Interface edits in a nanobody against plasmid stabilization protein

Target, plasmid stabilization protein: MEKDRFNEKFVCLSQENLKAEILSIEKHIPLFKNDIKKIKDKNILLRILWVMFEIEDDYTKGAMKKSDLRGIRTYKFYIDTIYYRLAYYAVEDKKDISIVFLSIEKREDIYDKLKIYFSKKKTLLKEIKKYGL

Starting nanobody, numbered sequentially along the chain: EVQLVESGGGLVQAGESLRLSCAASGSISDIKITGWYRQPPGKQREGVAAIILERYAMYAESVKGRFAISKANAKNTVYLQMNSLRPEDTAVYYCKVRKDGDRYWGQGTQVTVSS

In silico complex, binder last:
Amino acid sequence: MEKDRFNEKFVCLSQENLKAEILSIEKHIPLFKNDIKKIKDKNILLRILWVMFEIEDDYTKGAMKKSDLRGIRTYKFYIDTIYYRLAYYAVEDKKDISIVFLSIEKREDIYDKLKIYFSKKKTLLKEIKKYGL
Amino acid sequence: EVQLVESGGGLVQAGESLRLSCAASGSISDIKITGWYRQPPGKQREGVAAIILERYAMYAESVKGRFAISKANAKNTVYLQMNSLRPEDTAVYYCKVRKDGDRYWGQGTQVTVSS
């Protein structure tokens, strides 16, 4: 009962292939892509993918940001002893929900990171819409 | 369109096992996520276990080592083996698949674990 045979198949998927799958599944801005590229641990990448699917199930799980980042949500979660924050923007149109992933960060200053990123853009929403809103 | 029907829930005592089944009305091959979720009383629905990219089995930390997800594509059925059940595992359990960008959920099956 220890090792199930299903898990043996998972050992072969490369880190780069896993990153490519994450980036192909959901819409995202370039900041998120760069964040994913920096992650070296497959287990962390898999957990992030799980959290992205949790957000697809219920985008309201993330806390809405205020002021100049209003509309952005962040969802906090642990991987082992490390605390991560996933930032995204969600729009509900009738029965359809569109989500664009913005950033993944383990530092507490994801707000400042996003403020800096979007300070170089005309408007937050207009910039995010470029990536599939 | 995929219809999902869960079964196998019930009332058990702590430490016992249950096996949940989720029958799909169509093929569940080549689906990027197939999973089990649960909604404990008065709480939000949470992920329990998933098969991701037909290759990775992932588990919530609270069930790791006790639960095992599997999938029989020939039977269009997803399973959740639940061992060493605890009262905090009490919830309605839902099966979910994500096919071609669409999400499909079952109606749920109740699992109640008494001390």

All structures and binding outcomes described here are computational predictions, and none has been measured in an assay.

The first variant is I51V+Y56R, and its predicted consequence for complex formation is a large loss. In CDR2 of the starting binder, I51 rests against target F6, while Y56 lies against target F10, L13 and L46. The variant cannot be placed reliably on the target. Bringing a charge to this nonpolar patch is a plausible cause, but the shorter side chain at 51 may contribute. The starting design remains the running best.

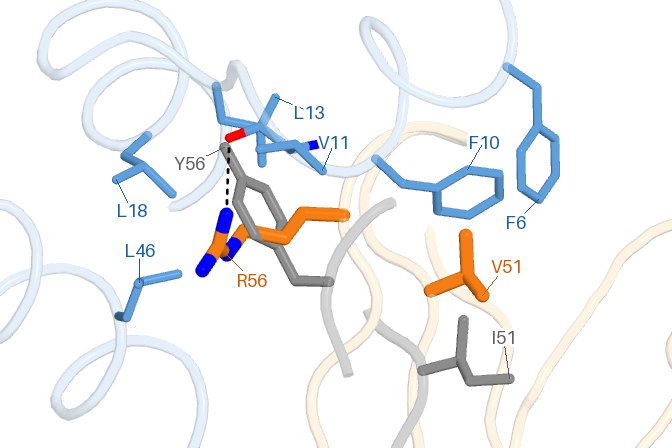
I51V+Y56R near target F6, F10, L13 and L46, with old side chains in gray, new ones in orange and target residues in blue. Dashes in these pictures mark polar contacts in a single prediction; the text goes by what most predictions agree on, which may be fewer bonds.

With E54D+R98W in place, the binder is predicted to fall far short of the running best. Binder E54 only grazes target F6, whereas R98 in CDR3 forms salt bridges with target E26 and E56. No dependable binding arrangement emerges after the edits. Replacing arginine with a bulky, uncharged ring seems the greater disturbance, although the pair does not isolate it.

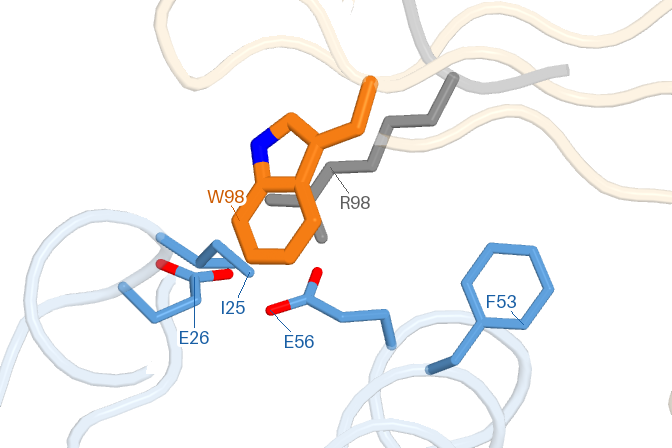
R98W beside target I25, E26, F53 and E56.

All told, the Y56K+Y59F variant is expected to bind much more weakly. It replaces the binder tyrosine that meets target F10, L13 and L46, along with Y59, which only brushes target R47 and W50. Its position on the target is uncertain. As with the earlier arginine, a charge at 56 may suit the nonpolar surroundings poorly, though a second edit again clouds the attribution.

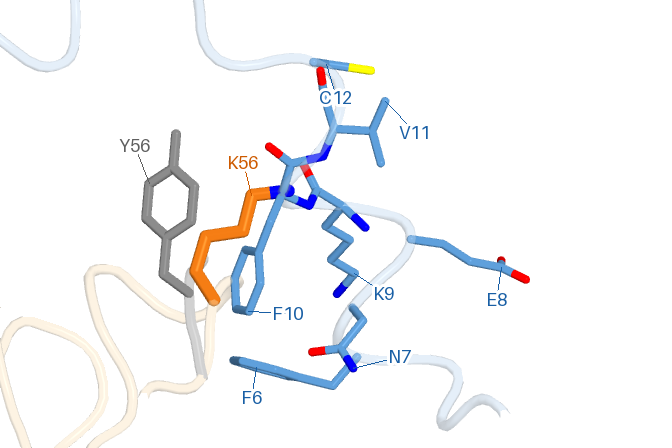
Y56K overlaid on the earlier design's pose, near target F6, F10 and V11.

Judged against the running best, M58V+G101S confers improved predicted binding. Binder M58 in CDR2 contacts target L46 and W50, and the compact valine keeps the W50 contact. Position 101 in CDR3 has no persistent contact before or after. The binder shifts, so that K32 meets target F53, I52 meets target W50, and framework Y37 hydrogen-bonds to that same tryptophan. Binder I51 leaves target F6, and R98 loses its salt bridge to target E26. Valine may let the binder settle around W50, but the serine cannot be discounted. Both edits are carried forward.

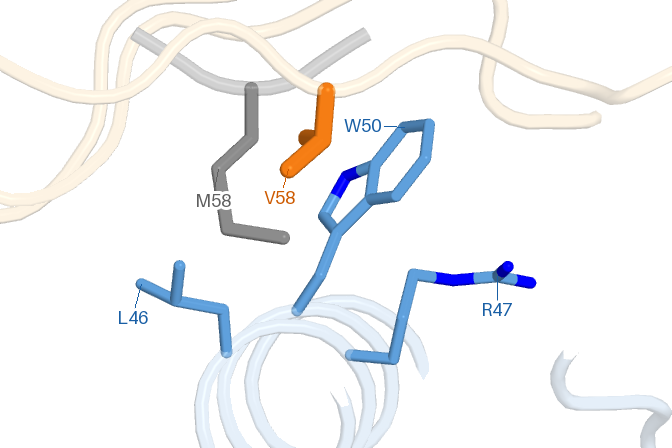
M58V beside target L46, R47 and W50.

The binder bearing R98Y underperforms the running best by a wide margin in the prediction. Arginine lies against target F53 and E56 and pairs with the charge of E56, while tyrosine retains only F53. Binder Y37 gains a hydrogen bond to target E54, but framework W105 loses contact with target D57. A rigid aromatic ring apparently fits poorly enough here that it cannot make up for the contacts surrendered.

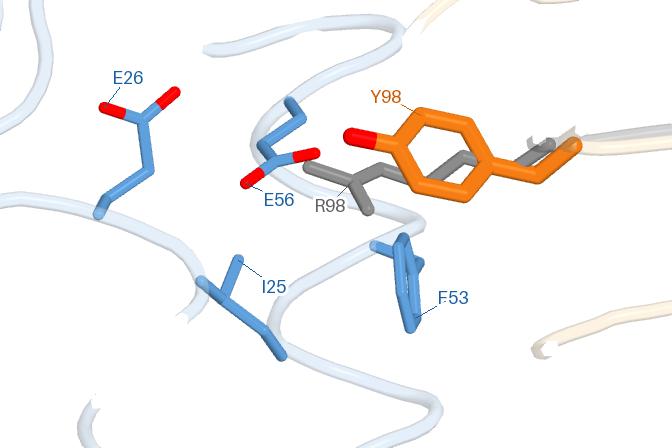
R98Y with target I25, E26, F53 and E56.

Carrying R55E, the binder is essentially unchanged in modelled binding. R55 in CDR2 leans on target L13, whereas the glutamate only skims target F10 and L13. Elsewhere, binder I33 gains contact with target W50 and binder I52 with target L46. Tolerance of a charge reversal suggests that position 55 contributes little in this pose. The edit is not kept.

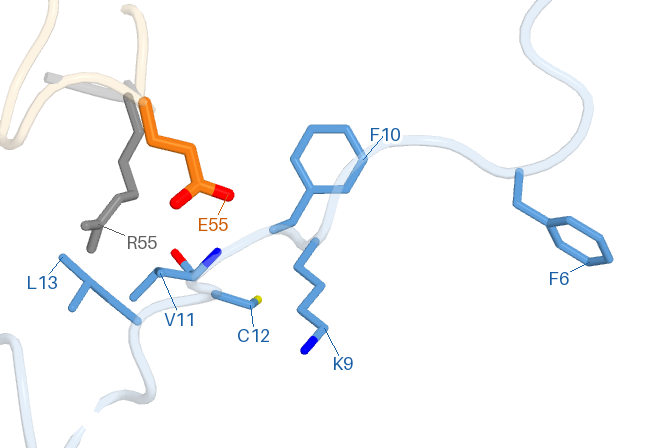
R55E near target F6, K9, F10 and L13.

For Y59V, the computed effect on complex formation is negligible. The CDR2 tyrosine makes only glancing contact with target W50, and valine is similarly marginal against target R47 and W50. The ring seems dispensable at this edge of the interface, and the running best stays as it is.

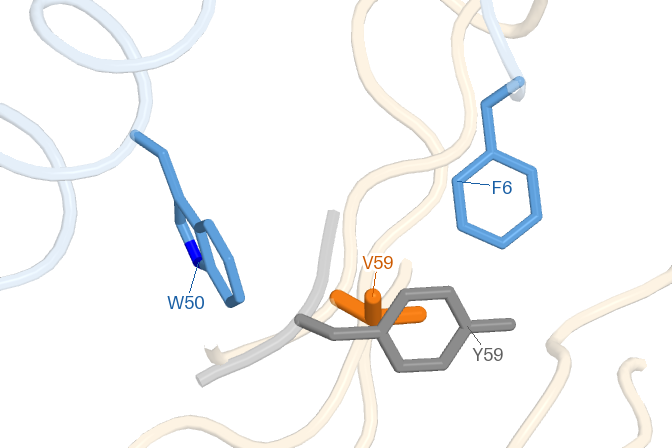
Y59V with target F6 and W50.

With I52F in place, the binder appears in the model to bind far less well than the running best. Isoleucine at this CDR2 position sits against target L49 and W50. Phenylalanine meets target I25, L49 and F53 instead, and the binder moves. Binder Y37 and R45 now engage target D57, and K96 forms a salt bridge with target E56 while leaving D57. However, Y37 loses its hydrogen bond to target W50, and binder K32 leaves target F53. The ring may be too large for the original seat, drawing the binder away from W50 at a cost the new polar contacts do not repay.

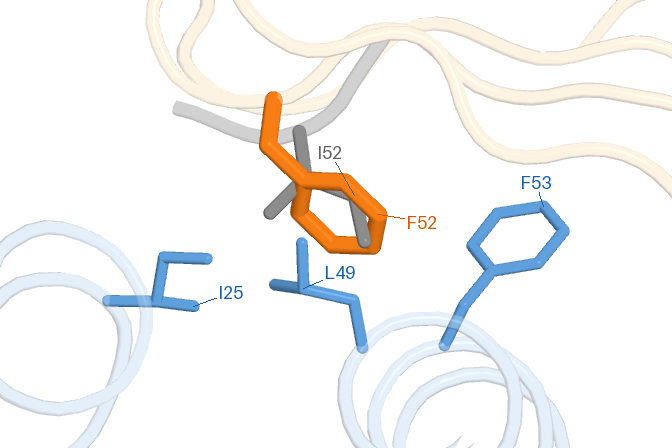
I52F near target I25, L49 and F53, with the old binder overlaid on the new pose.

Overall, the I33G variant is predicted to bind much more weakly. I33 in CDR1 presses against target F53, which glycine hardly reaches. Binder I52 picks up target L46 and F53, but K32 loses F53 and R98 no longer lies closely against target E56. Removing the side chain probably uncovers part of the aromatic ring and may also loosen the loop.

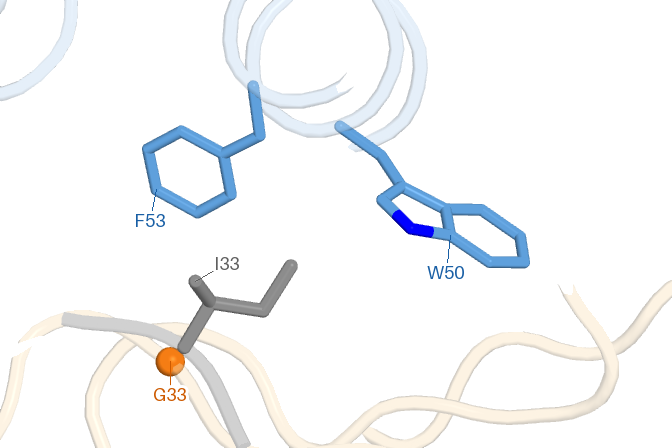
I33G beside target W50 and F53.

Relative to the running best, I52L confers stronger computed binding. Leucine keeps target L49 and W50 and adds F53. As the binder repositions, K32 gains a salt bridge with target E56, and Y37 contacts and hydrogen-bonds to target E54. In CDR3, K96 gives up its close fit against target D57, R98 leaves target F53, and R103 loses a hydrogen bond to the target E56 backbone. Leucine has the same volume as isoleucine but branches farther from the backbone, which may let it span this hydrophobic surface as phenylalanine does not. I52L joins the running best.

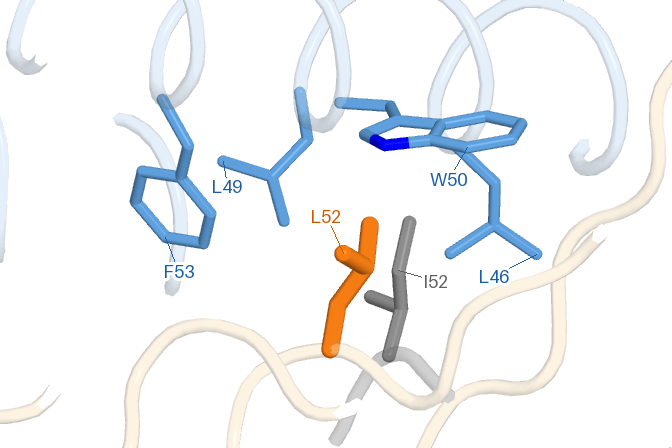
I52L among target L46, L49, W50 and F53.

The binder bearing Y59W+K96T is expected to underperform the running best. Position 59 remains peripheral, just reaching target W50. K96 in CDR3 now forms salt bridges with target E54 and D57, and threonine makes no lasting contact in their place. The pose changes, removing the K32 salt bridge to target E56, the L53 contact with target I25 and the Y56 hydrogen bond to target E21. Given the earlier tolerance at 59, the lost lysine is the likelier cause, though tryptophan could carry its own penalty.

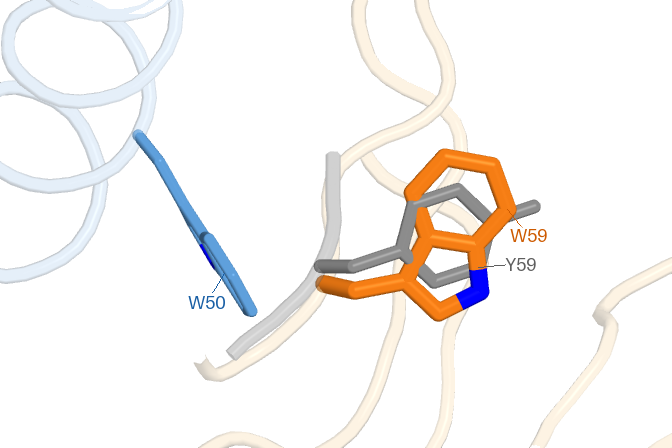
Y59W next to target W50.

Carrying L52S+R98G, the binder is severely impaired in predicted binding. The edits remove the leucine that spans target L49, W50 and F53, together with the arginine that now pairs with target D57. No well-defined complex results. A small polar serine is probably a poor match for that hydrophobic surface, but its effect cannot be separated from that of the glycine.

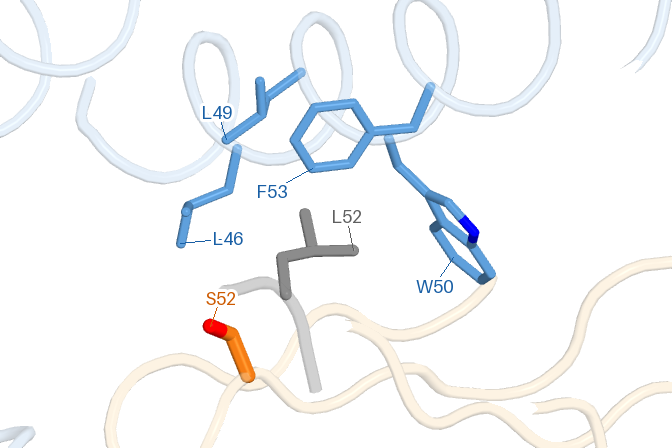
L52S overlaid on the earlier design's pose, with target L46, L49, W50 and F53.

For Y56W+R98H, the modelled consequence for complex formation is a loss. Tryptophan preserves the tyrosine's contacts with target L13, L18, E21 and L46, including a hydrogen bond to E21. Histidine gives up the salt bridge to target D57 and only lightly meets target F53 and E56, while binder R103 regains its hydrogen bond to the E56 backbone. The contacts point toward poor engagement at 98, without establishing that tryptophan at 56 is harmless.

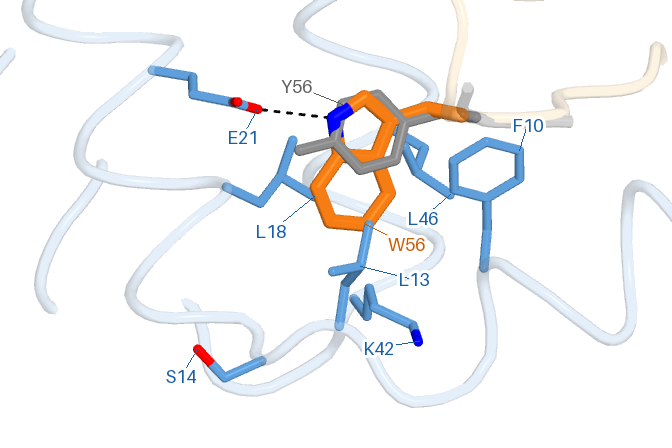
Y56W among target L13, L18, E21 and L46.

With R98L in place, the binder is predicted to outbind the running best. Leucine forfeits the salt bridge to target D57 but stays against that residue and adds contact with target F53. Elsewhere, binder I51 loses a contact with target F6. A positive charge at 98 therefore appears unnecessary in this pose. A medium aliphatic side chain may fit beside F53 better than a ring does, although tyrosine also reaches F53 and its result comes from an earlier pose. R98L is carried forward.

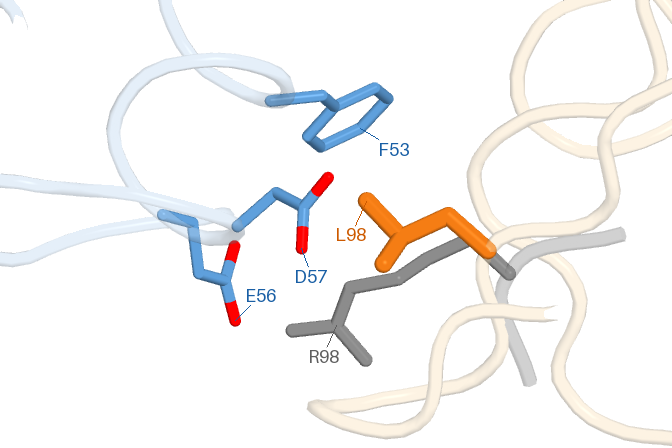
R98L beside target F53, E56 and D57.

All told, the A57P+R103D variant binds far more weakly in the prediction. A57 in CDR2 rests on target F10, and R103 in CDR3 forms a salt bridge with target D57. The variant has no trustworthy placement on the target. Proline could distort the CDR2 backbone, and aspartate would set a negative charge beside D57, so either edit could be responsible.

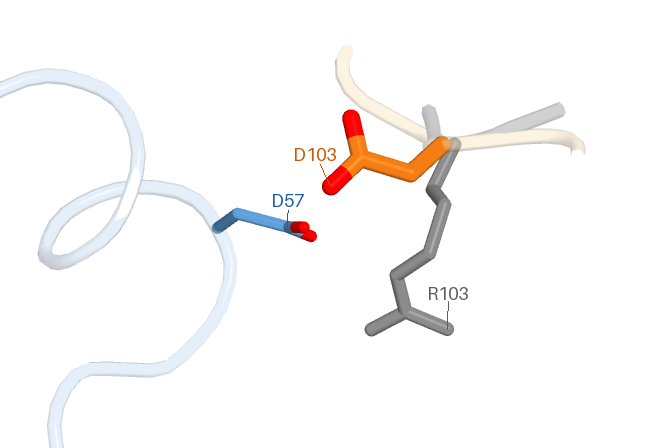
R103D overlaid on the earlier design's pose, next to target D57.

Judged against the running best, Y56R alone confers greatly diminished predicted binding. The tyrosine nestles among target L13, L18, E21 and L46 and hydrogen-bonds to E21. With arginine, the model finds no reliable complex, even though pairing with E21 might seem attractive. This single edit supports the inference that the site needs a broad, largely nonpolar side chain more than a complementary charge.

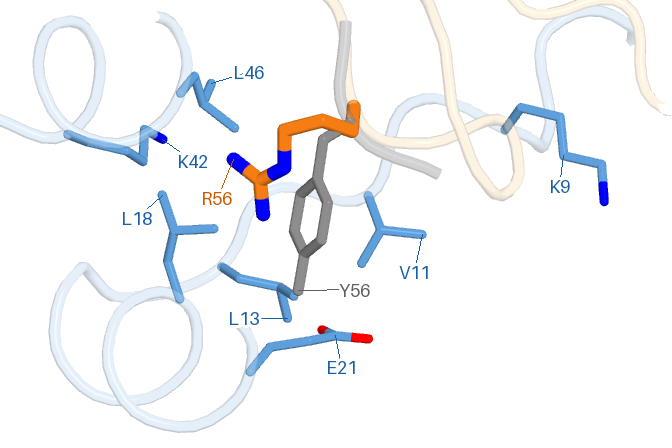
Y56R overlaid on the earlier design's pose, among target L13, L18, E21 and L46.

Carrying K32M, the binder is heavily impaired in computed binding relative to the running best. K32 in CDR1 lies along target F53 and E56 and forms salt bridges with target E26 and E56. Methionine offers similar length without the charge, and the variant takes up no clear position on the target. The lysine's charged tip thus seems to be an important anchor.

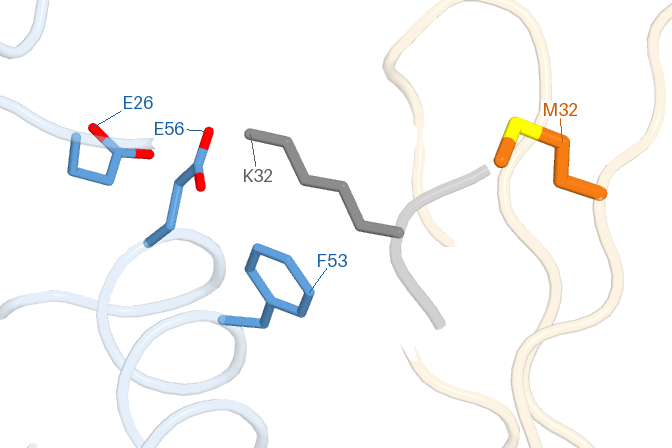
K32M overlaid on the earlier design's pose, with target E26, F53 and E56.

The overall best design is I52L+M58V+R98L+G101S. It is predicted to bind far better than the starting nanobody, and its interface is modelled with confidence.

Final sequence: EVQLVESGGGLVQAGESLRLSCAASGSISDIKITGWYRQPPGKQREGVAAILLERYAVYAESVKGRFAISKANAKNTVYLQMNSLRPEDTAVYYCKVLKDSDRYWGQGTQVTVSS

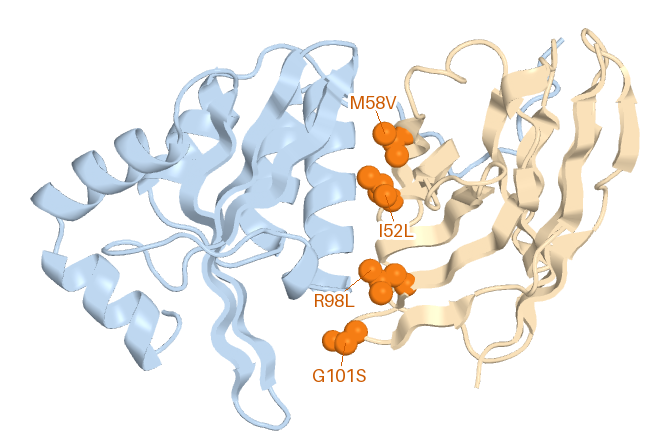
The final complex, with the target in pale blue, the binder in pale orange and side chains that differ from the start as orange spheres.

The predictions favor a binder that covers the target's hydrophobic helical surface at L46, L49, W50 and F53 with moderately sized aliphatic side chains. Binder I33 and L98 meet F53, L52 spans L49, W50 and F53, and V58 lies against L46, R47 and W50, although the benefit of valine is seen only together with G101S. Shape matters, since leucine at 52 is preferred to both isoleucine and phenylalanine. At binder position 56, tyrosine suits target L13, L18 and L46 while hydrogen-bonding to target E21.

Around this core, the favored design answers the target's acidic residues with positive charges. Binder K32 pairs with target E26 and E56, K96 with target E54 and D57, and R103 with target D57. The evidence is firmest for K32, the only one of these edited alone. Binder Y37 adds hydrogen bonds to target W50 and E54, while binder positions 55 and 59 tolerate the single edits tried. The predictions argue against a positive charge at binder position 56, loss of the charge at 32, removal of the side chain at 33, and aromatic bulk at 52 or 98.